The target is CRISPR system Cms protein Csm2 from Thermoflavifilum.

Target sequence: MTHSSQNASNQQLRPIPLDLLNRNFNADDIDIFKSWGSNLARSNVKMTQLRKFFSELKRIEADFERLNNRIIFLDPQLAYAAARADKNEAKNKLKELHKALSPLIRSIHEDKNKYKRFVRIFEAIIAYHKAEGGES

Starting antibody Fv, with VH and VL each numbered sequentially: VH: EVQLVESGGGLVQPGGSLRLSCAASGFTESYSITHWVRQAPGKGLEWVARIREDAGITRYADSVKGRFTISADTSKNTAYLQMNSLRAEDTAVYYCAKLFFSPETPLTIVWGQGTLVTVSS VL: DIQMTQSPSSLSASVGDRVTITCRASQDDGGSPFAFVAWYQQKPGKAPKLLIYWNTHLESGVPSRFSGSGSGTDFTLTISSLQPEDFATYYCQQFGGNPWTFGQGTKVEIK

A model of the two together, with the target as the first chain:
């Protein structure tokens, strides 16, 4: 059960566990979020791209009963964000992020607690993106 | 290409029942939301109900709650609208619409051609 | 519920005209990075045909003379050069909240 926080920022990113929607985060999960955030920053994914997606997450959270039907749209929104990135490096990394998050998004359905956990996962990733010096 | 075909419309007396079907072909996505939308003669579009087929999660317009039931059989790629206690004001063309996505096709909305329901004595 | 109000309810135009149709939402629900607004064309006896989704995205196979614009509560469908096949009724829709809601429609007739 070896944990390595060093060199985890290379191209071989670990999947984001689906069961995170049903359990508390452990130290290994935090390392996964850190690796994703660092990799996004080094791949020139802009904070503005991530912040727009995060703003939608928070809007749904704030009015969950009216807006929970939007959760299904988060998946194509992220795919479109990837398609619109100007640089190939950022585009490829956003596609990887979409691939990693899509199963989680699809499993939330309309469960408020799973949705809140998803928001915290993404929040952790963008916090580490900012900590690595990701540009806006 | 995804195509939707509604069926089951017809003439029915007030208080009667009908079941509408929305059969999908060309559909490869195992996860979708199916909506029913109706249009009374000479009127605009009115949302009726929807189902998230992956989890069976349903919602209904207030005008049909307790009378209409939406369901889906994913093995047949078919959604249903069971309409009970029909009233004259339920007379409309009923359309199904399906929202789906995949990694290759981010967002697609497809409509059926509609089926006419006439509630008349 | 979010109400969608279209104007005008009808208009007459000639082939080649620029046509604009507006749609006003009862509240700003304009989800970043997309507004959850769609536009449909409907011909008599036919199902609605999706033209524009997410406010500005042209559906595959739809002619480029159609465009969507706007933000906040005010949205516009534009037909830059009206063609004979464009005489139809047009609807706006919000699909971002429960339930879906539609504008009351705009009939575009030949002059």
């Amino acid at each position: 059960m070896t944990h390595s926080s060093q060199n985890a920022s290379n191209q071989q990113l670990r999947p984001i566990p689906l069961d995170l929607l049903n359990r508390n985060f452990n130290a290994d999960d935090i390392d996964i979020f850190k690796s994703w955030g660092s990799n996004l920053a080094r791949s020139n994914v802009k904070m503005t791209q991530l912040r727009k997606f995060f703003s939608e997450l928070k809007r749904i959270e704030a009015d969950f009963e009216r807006l929970n039907n939007r959760i299904i749209f988060l998946d194509p929104q992220l795919a479109y964000a990837a398609a619109r990135a100007d640089k190939n490096e950022a585009k490829n990394k956003l596609k990887e992020l979409h691939k990693a998050l899509s199963p989680l998004i699809r499993s939330i359905h309309e469960d408020k607690n799973k949705y809140k956990r998803f928001v915290r996962i993404f929040e952790a990733i963008i916090a580490y993106h900012k900590a690595e010096g990701g540009e806006s | 290409e995804v195509q939707l075909v509604e069926s089951g419309g017809g003439l029915v007396q007030p208080g009667g029942s009908l079941r509408l079907s929305c059969a999908a072909s060309g559909f490869t996505e195992s996860y979708s939301i199916t909506h029913w939308v109706r249009q009374a003669p000479g009127k605009g579009l009115e949302w009726v109900a929807r189902i998230r087929e992956d989890a069976g999660i349903t919602r209904y317009a207030d005008s049909v709650k307790g009378r209409f039931t939406i369901s889906a059989d994913t093995s047949k790629n078919t959604a249903y609208l069971q309409m009970n206690s029909l009233r004259a004001e339920d007379t409309a063309v009923y359309y199904c619409a399906k929202l789906f996505f995949s990694p290759e096709t981010p967002l697609t909305i497809v409509w059926g051609q509609g089926t006419l329901v006439t509630v008349s004595s | 519920d979010i109400q969608m109000t279209q104007s005008p309810s009808s208009l007459s135009a000639s082939v080649g005209d620029r046509v604009t149709i507006t749609c006003r939402a009862s509240q700003d629900d304009g989800g970043s990075p997309f507004a959850f607004v769609a536009w449909y064309q409907q011909k008599p006896g036919k199902a609605p045909k999706l033209l524009i989704y997410w406010n500005t995205h042209l559906e595959s196979g739809v002619p480029s003379r159609f465009s969507g614009s706007g933000s906040g509560t005010d949205f516009t469908l534009t037909i830059s050069s009206l063609q004979p096949e464009d005489f139809a009724t047009y609807y706006c829709q919000q699909f971002g909240g429960n339930p879906w809601t539609f504008g009351q429609g705009t009939k575009v007739e030949i002059k």

Every structure and effect on binding described here comes from computation rather than experiment.

## Mutant 1: VH 103 and VL 96

VH Pro103Gly with VL Gly96Arg gives a large predicted loss against the starting design, which remains the current lead. VL Gly96, in CDR-L3, hydrogen-bonds through its backbone to target Arg70, while VH Pro103, in CDR-H3, has no persistent contact. The mutant cannot be placed reliably on the target. An arginine may crowd and repel target Arg70, and glycine may loosen CDR-H3, but the two effects cannot be separated.

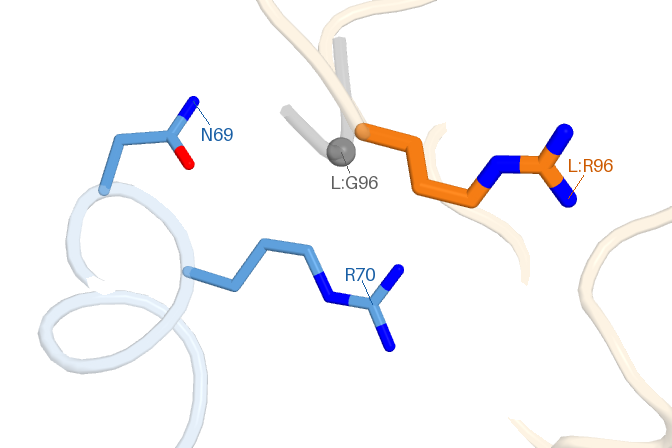
VL Gly96Arg near target Asn69 and Arg70, with the old side chain gray, the new one orange and target residues blue. The close-ups each come from a single predicted structure, whose polar contacts are dashed; the text counts only contacts that most of the models share.

## Mutant 2: VH 101 and VL 53

Predicted binding is essentially unchanged by VH Phe101Tyr with VL Tyr53Leu, and neither is kept. In CDR-H3, Phe101 rests against target Ile72, Pro76 and Arg106, whereas the more polar tyrosine retains only Pro76. VL 53, a framework position, makes no lasting contact with either side chain. VL Phe34 also leaves target Tyr80, so some of this packing may be dispensable.

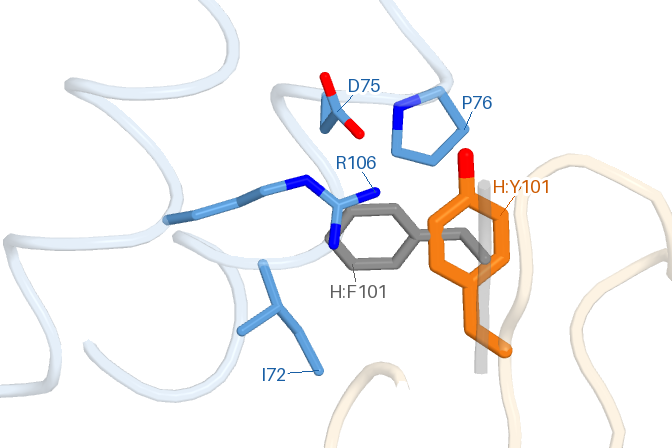
VH Phe101Tyr with target Ile72, Asp75, Pro76 and Arg106.

## Mutant 3: VL 53

VL Tyr53Arg performs about like the current lead in silico and is not adopted. Neither residue engages the target consistently, which may be why this framework site tolerates a charge. Elsewhere, VL Ile2 and Gln27 pick up target Arg66, while VL Asn98 loses a hydrogen bond to that residue's backbone and VH Ile33 leaves target Ile72.

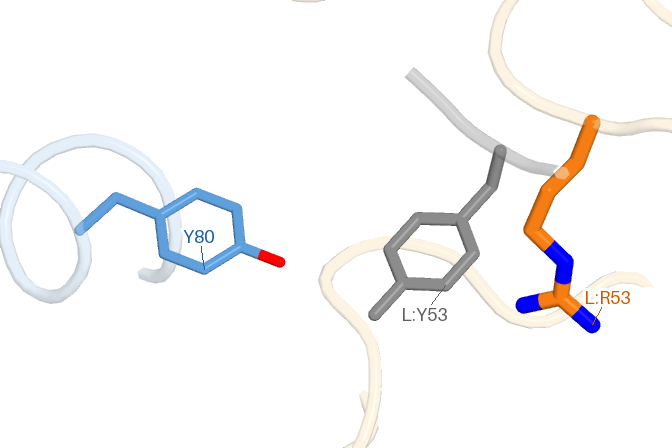
VL Tyr53Arg with target Tyr80.

## Mutant 4: VH 31 and 33

VH Tyr31Met/Ile33Tyr is computed to be favorable and becomes the current lead. Both original CDR-H1 residues lie against target Ile72, and both replacements preserve that contact. The flexible Met31 also reaches target Arg106. Tyr33 extends to target Asn69 and Glu110, hydrogen-bonding to the latter, and VH Arg59 gains a hydrogen bond to the backbone of target Glu65.

Tyrosine plausibly suits this boundary between nonpolar and charged surface, since its ring can pack while its hydroxyl meets the carboxylate. Neither replacement is tested alone, so the gain belongs to the pair.

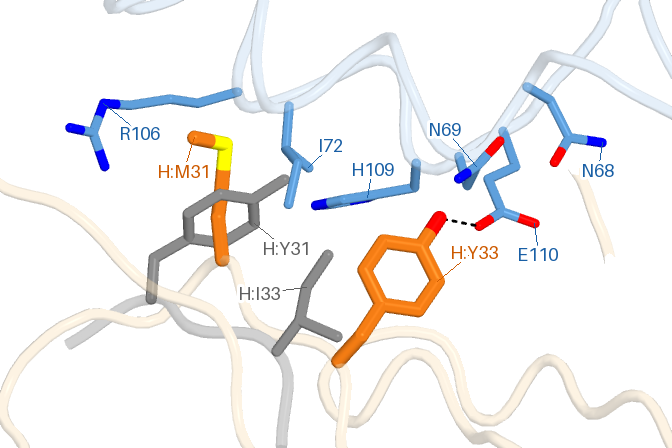
VH Tyr31Met/Ile33Tyr with target Asn68, Asn69, Ile72, Arg106, His109 and Glu110.

## Mutant 5: VL 97

Computed binding goes up with VL Gly97Ser, which is carried forward. Glycine and serine alike only graze target Arg66, Leu67 and Asn69 from CDR-L3, and some contacts elsewhere disappear, including the bond from VH Arg59 to the target Glu65 backbone. The contacts therefore do not explain the gain. One possibility is that serine steadies the loop by restricting its backbone while adding little bulk.

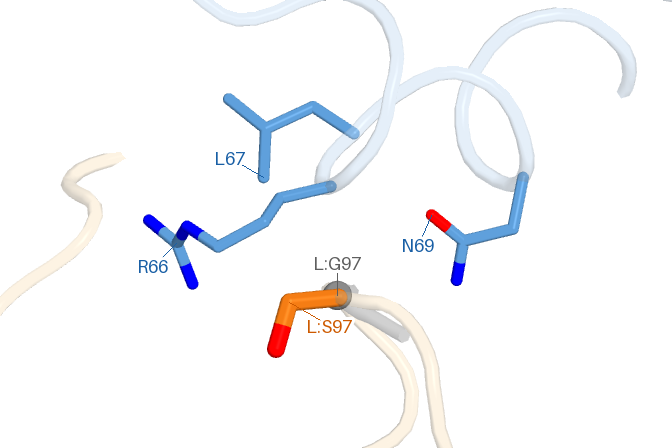
VL Gly97Ser beside target Arg66, Leu67 and Asn69.

## Mutant 6: VH 101 and VL 97

VH Phe101His with VL Ser97Pro underperforms the current lead by a wide margin in silico and is dropped. His101 keeps the phenylalanine's contacts with target Asp75 and Pro76 but loses Ile72. Pro97 sits more closely than serine against target Arg66 and Leu67, while VL Gly30 loses its backbone hydrogen bond to target Arg70. A polar ring may suit the nonpolar patch poorly, or proline may distort CDR-L3. Either or both could be responsible.

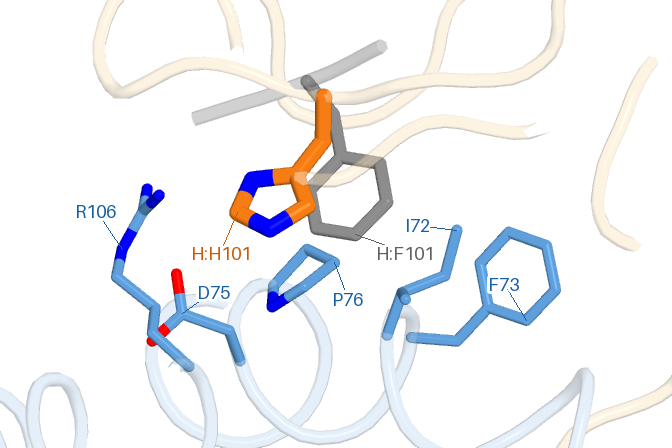
VH Phe101His with target Ile72, Phe73, Asp75, Pro76 and Arg106.

## Mutant 7: VH 52 and VL 97

Combining VH Arg52Ala and VL Ser97His sharply reduces predicted binding, so the current lead stands. Arg52, in CDR-H2, hydrogen-bonds to the backbone of target Arg106 and leans on His109, which alanine scarcely reaches. VL His97 gains packing with target Leu67 and a backbone hydrogen bond to Asn69. However, VL Asp29 loses its salt bridge to target Arg66, and VL Gly30 trades target Arg70 for target Arg59. The cost may come from the shortened VH side chain, from histidine displacing CDR-L1, or both.

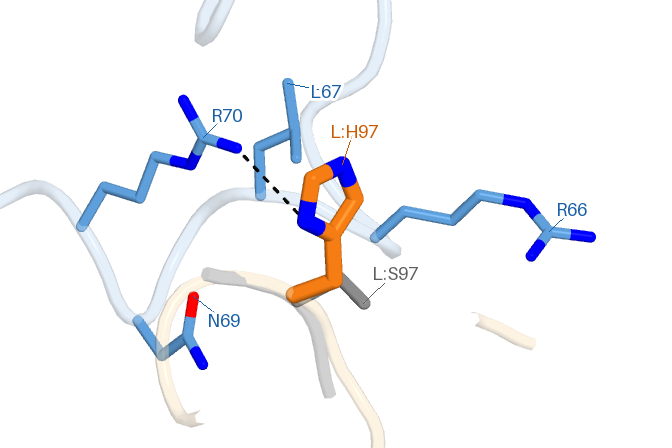
VL Ser97His with target Arg66, Leu67, Asn69 and Arg70.

## Mutant 8: VH 55 and 102

VH Ala55Asn/Ser102Leu is computed to be strongly unfavorable and is set aside. In CDR-H2, Asn55 keeps alanine's packing against target His109 and adds a hydrogen bond to it. Position 102, in CDR-H3, has no stable target contact before or after. These contacts leave the loss unexplained, though burying a polar amide or altering the shape of CDR-H3 could carry a cost.

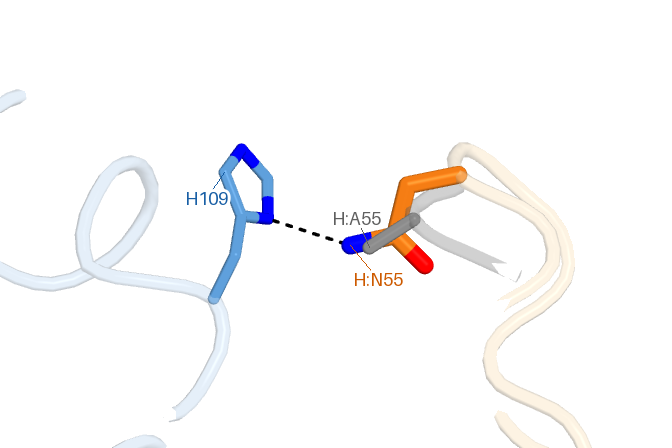
VH Ala55Asn beside target His109.

## Mutant 9: VH 50

With VH Arg50His, computed binding goes down, and arginine stays. This CDR-H2 residue forms a salt bridge with target Glu110, whereas the shorter, mostly neutral histidine finds no regular partner. Nearby, VH Arg52 loses its bond to the target Arg106 backbone and VH Ile57 leaves target His109. Because this is a single replacement, it suggests that Arg50 both pairs with the acid and helps seat the loop.

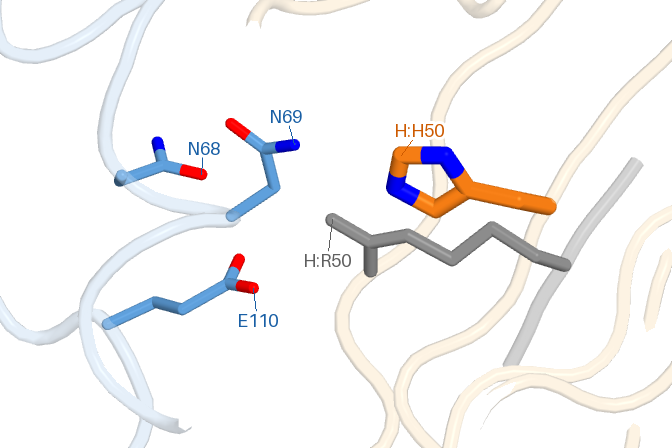
VH Arg50His with target Asn68, Asn69 and Glu110.

## Mutant 10: VL 29 and 97

A large predicted loss follows VL Asp29Arg/Ser97Gly, which is not retained. Asp29, in CDR-L1, forms a salt bridge with target Arg66 and touches Leu67. Arginine gives up both and brings a positive charge close to target Arg70. Gly97 makes a backbone hydrogen bond to target Asn69, but VH Tyr33, VL Gly30 and VL Phe95 lose hydrogen bonds to the target. Charge repulsion is a likely contributor, although this mutant also undoes the favorable serine.

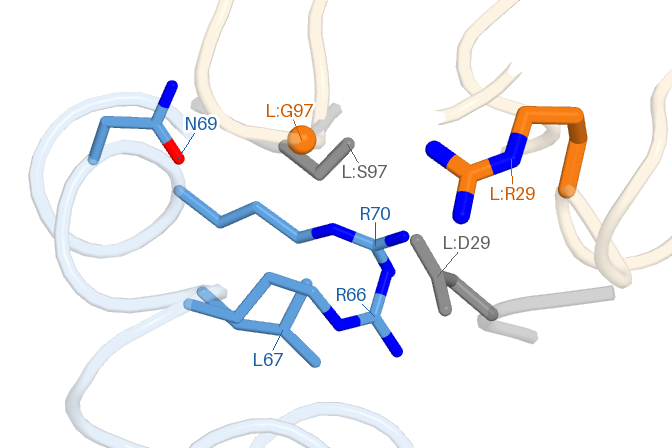
VL Asp29Arg/Ser97Gly with target Arg66, Leu67, Asn69 and Arg70, the old binder overlaid on the new pose.

## Mutant 11: VH 101 and VL 34

VH Phe101Val with VL Phe34Asn outperforms the current lead in silico and takes its place. Where Phe101 touches target Ile72, Asp75 and Pro76, valine meets Ile72, Phe73 and Pro76, an entirely nonpolar set. VH Met31 now reaches target Asp75, and VH Arg59 regains the target Glu65 backbone. In CDR-L1, Asn34 gives up the phenylalanine's packing against target Tyr80 and finds no substitute. A compact branched side chain may fit the helix surface better at VH 101, but the contribution of each replacement is unknown.

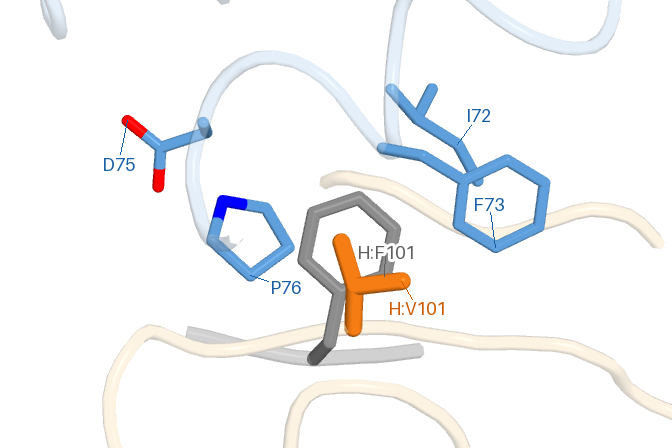
VH Phe101Val with target Ile72, Phe73, Asp75 and Pro76.

## Mutant 12: VH 55 and 106

Predicted binding is reduced by VH Ala55Val/Pro106Thr, so neither replacement goes forward. Valine contacts target His109 just as alanine does. In CDR-H3, Pro106 lies against target Pro76, a contact that threonine lacks, and VH Met31 also slips off target Asp75. Losing proline's packing and rigidity is a plausible cause, though extra bulk at VH 55 may matter too.

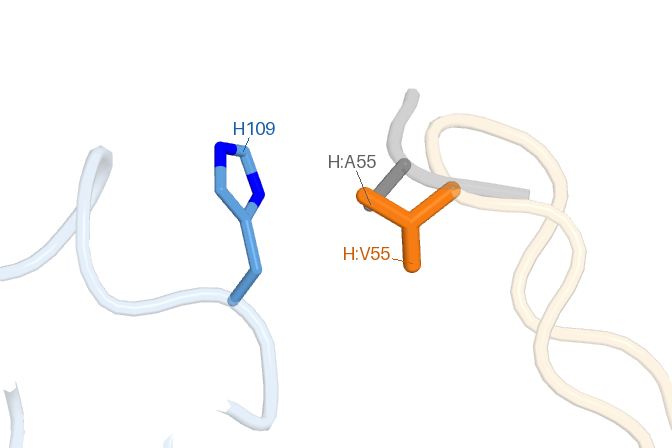
VH Ala55Val beside target His109.

## Mutant 13: VH 30

VH Ser30Leu is computed to be roughly neutral, and serine stays. The serine in CDR-H1 hydrogen-bonds to target Arg106, while leucine makes no sustained contact. That bond seems to contribute little, perhaps because water can satisfy the arginine equally well.

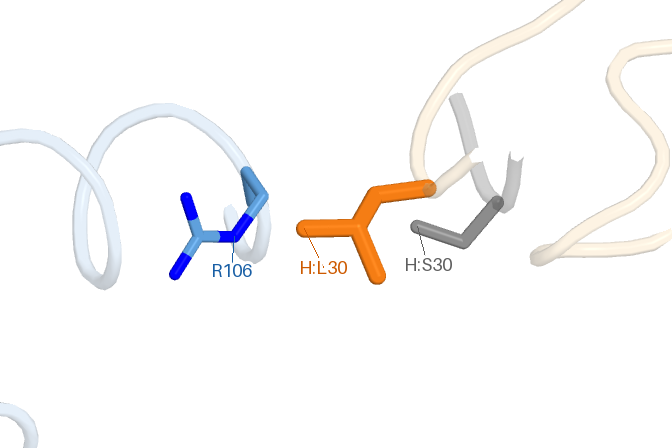
VH Ser30Leu beside target Arg106.

## Mutant 14: VH 59

Computed binding holds about level with VH Arg59Lys, leaving the current lead in place. Lysine preserves the salt bridge from CDR-H2 to target Glu65 but not the hydrogen bond to its backbone. VH Tyr33 gains packing with target Glu110, and VL Asp29 loses a backbone bond to target Arg59. A long, positively charged side chain appears sufficient here, although no uncharged one is tested.

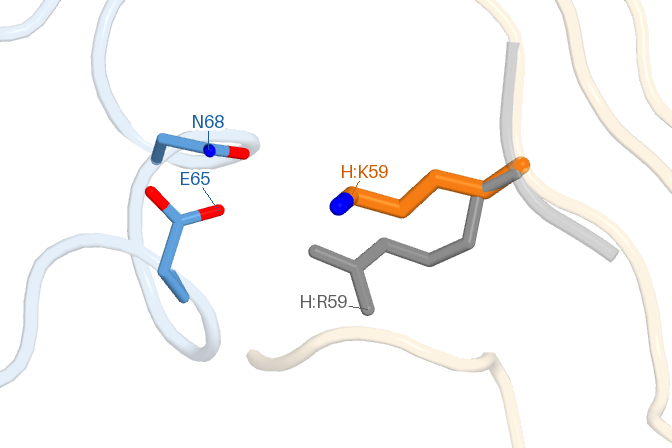
VH Arg59Lys with target Glu65 and Asn68.

## Mutant 15: VL 29 and 36

VL Asp29Glu/Phe36Leu brings a predicted loss and is discarded. Glu29 keeps the salt bridge to target Arg66, but leaves Leu67 and moves its backbone hydrogen bond from target Arg59 to Arg70. Leu36, also in CDR-L1, still touches target Arg70 and Phe73. Around them, VL Gly30 loses its bond to target Arg70 and VL Trp54 comes off target Phe73. Both replacements are conservative, which suggests that length and shape matter at one or both positions.

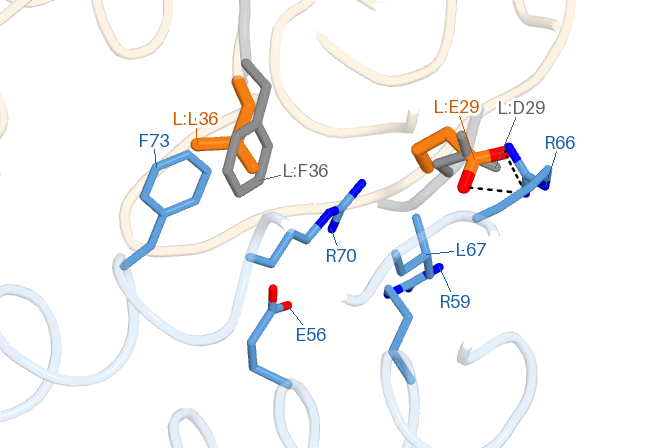
VL Asp29Glu/Phe36Leu with target Glu56, Arg59, Arg66, Leu67, Arg70 and Phe73.

## Mutant 16: VH 52

VH Arg52Leu leaves predicted binding about the same and is not taken up. Leucine cannot make arginine's hydrogen bonds to the backbones of target Arg106 and His109, but it still covers His109 and adds contact with Glu110. Packing may thus stand in for polar bonds here. That would fit the poor result of the mutant carrying the much smaller alanine, although VL Ser97His confounds that comparison.

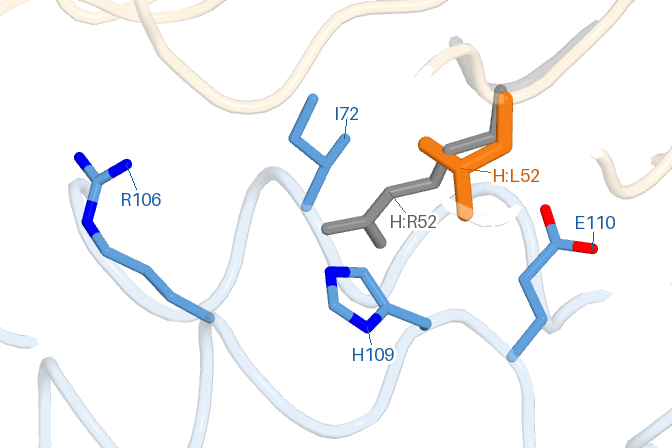
VH Arg52Leu with target Ile72, Arg106, His109 and Glu110.

## The final design and what the predictions favor

The best design overall is mutant 11, carrying VH Tyr31Met/Ile33Tyr/Phe101Val and VL Phe34Asn/Gly97Ser. Its predicted binding is far better than that of the starting design, and its interface is modelled with confidence.

Final sequence: VH: EVQLVESGGGLVQPGGSLRLSCAASGFTESMSYTHWVRQAPGKGLEWVARIREDAGITRYADSVKGRFTISADTSKNTAYLQMNSLRAEDTAVYYCAKLFVSPETPLTIVWGQGTLVTVSS VL: DIQMTQSPSSLSASVGDRVTITCRASQDDGGSPNAFVAWYQQKPGKAPKLLIYWNTHLESGVPSRFSGSGSGTDFTLTISSLQPEDFATYYCQQFGSNPWTFGQGTKVEIK

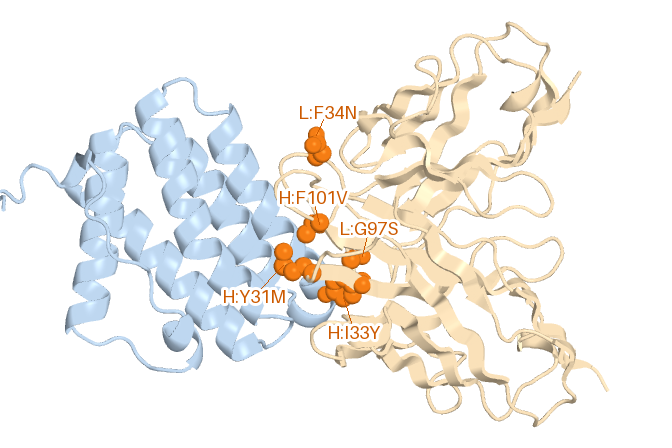
The whole final complex, with the target pale blue, the binder pale orange and side chains that differ from the start as orange spheres.

The predictions favor nonpolar cover for target Ile72, Phe73 and Pro76. VH Leu99, Val101, Pro106 and Leu107 supply it, together with the aromatic VL Phe36, Trp54 and Phe95. VH Met31 and Tyr33, favorable as a pair, extend that cover toward target Arg106 and Glu110. Contact with target Tyr80 appears optional.

Around this patch, the models favor complementary charges: arginine at VH 50 for target Glu110, arginine or lysine at VH 59 for target Glu65, and aspartate at VL 29 for target Arg66. VL Asn98 adds hydrogen bonds to target Glu65, Arg66 and Asn68, while the backbones of VL Gly30 and Gly96 hold target Arg70. Serine is preferred at VL 97, and either arginine or leucine serves at VH 52. VH 30 and VL 53 tolerate the replacements tried.

The clearest predicted liability is giving up VH Arg50. Evidence from paired replacements also argues, less firmly, against arginine at VL 29 or 96 near target Arg70, proline or histidine at VL 97, alanine at VH 52, histidine at VH 101, larger residues at VH 55, removing the CDR-H3 prolines, and reshaping VL Asp29 and Phe36 together.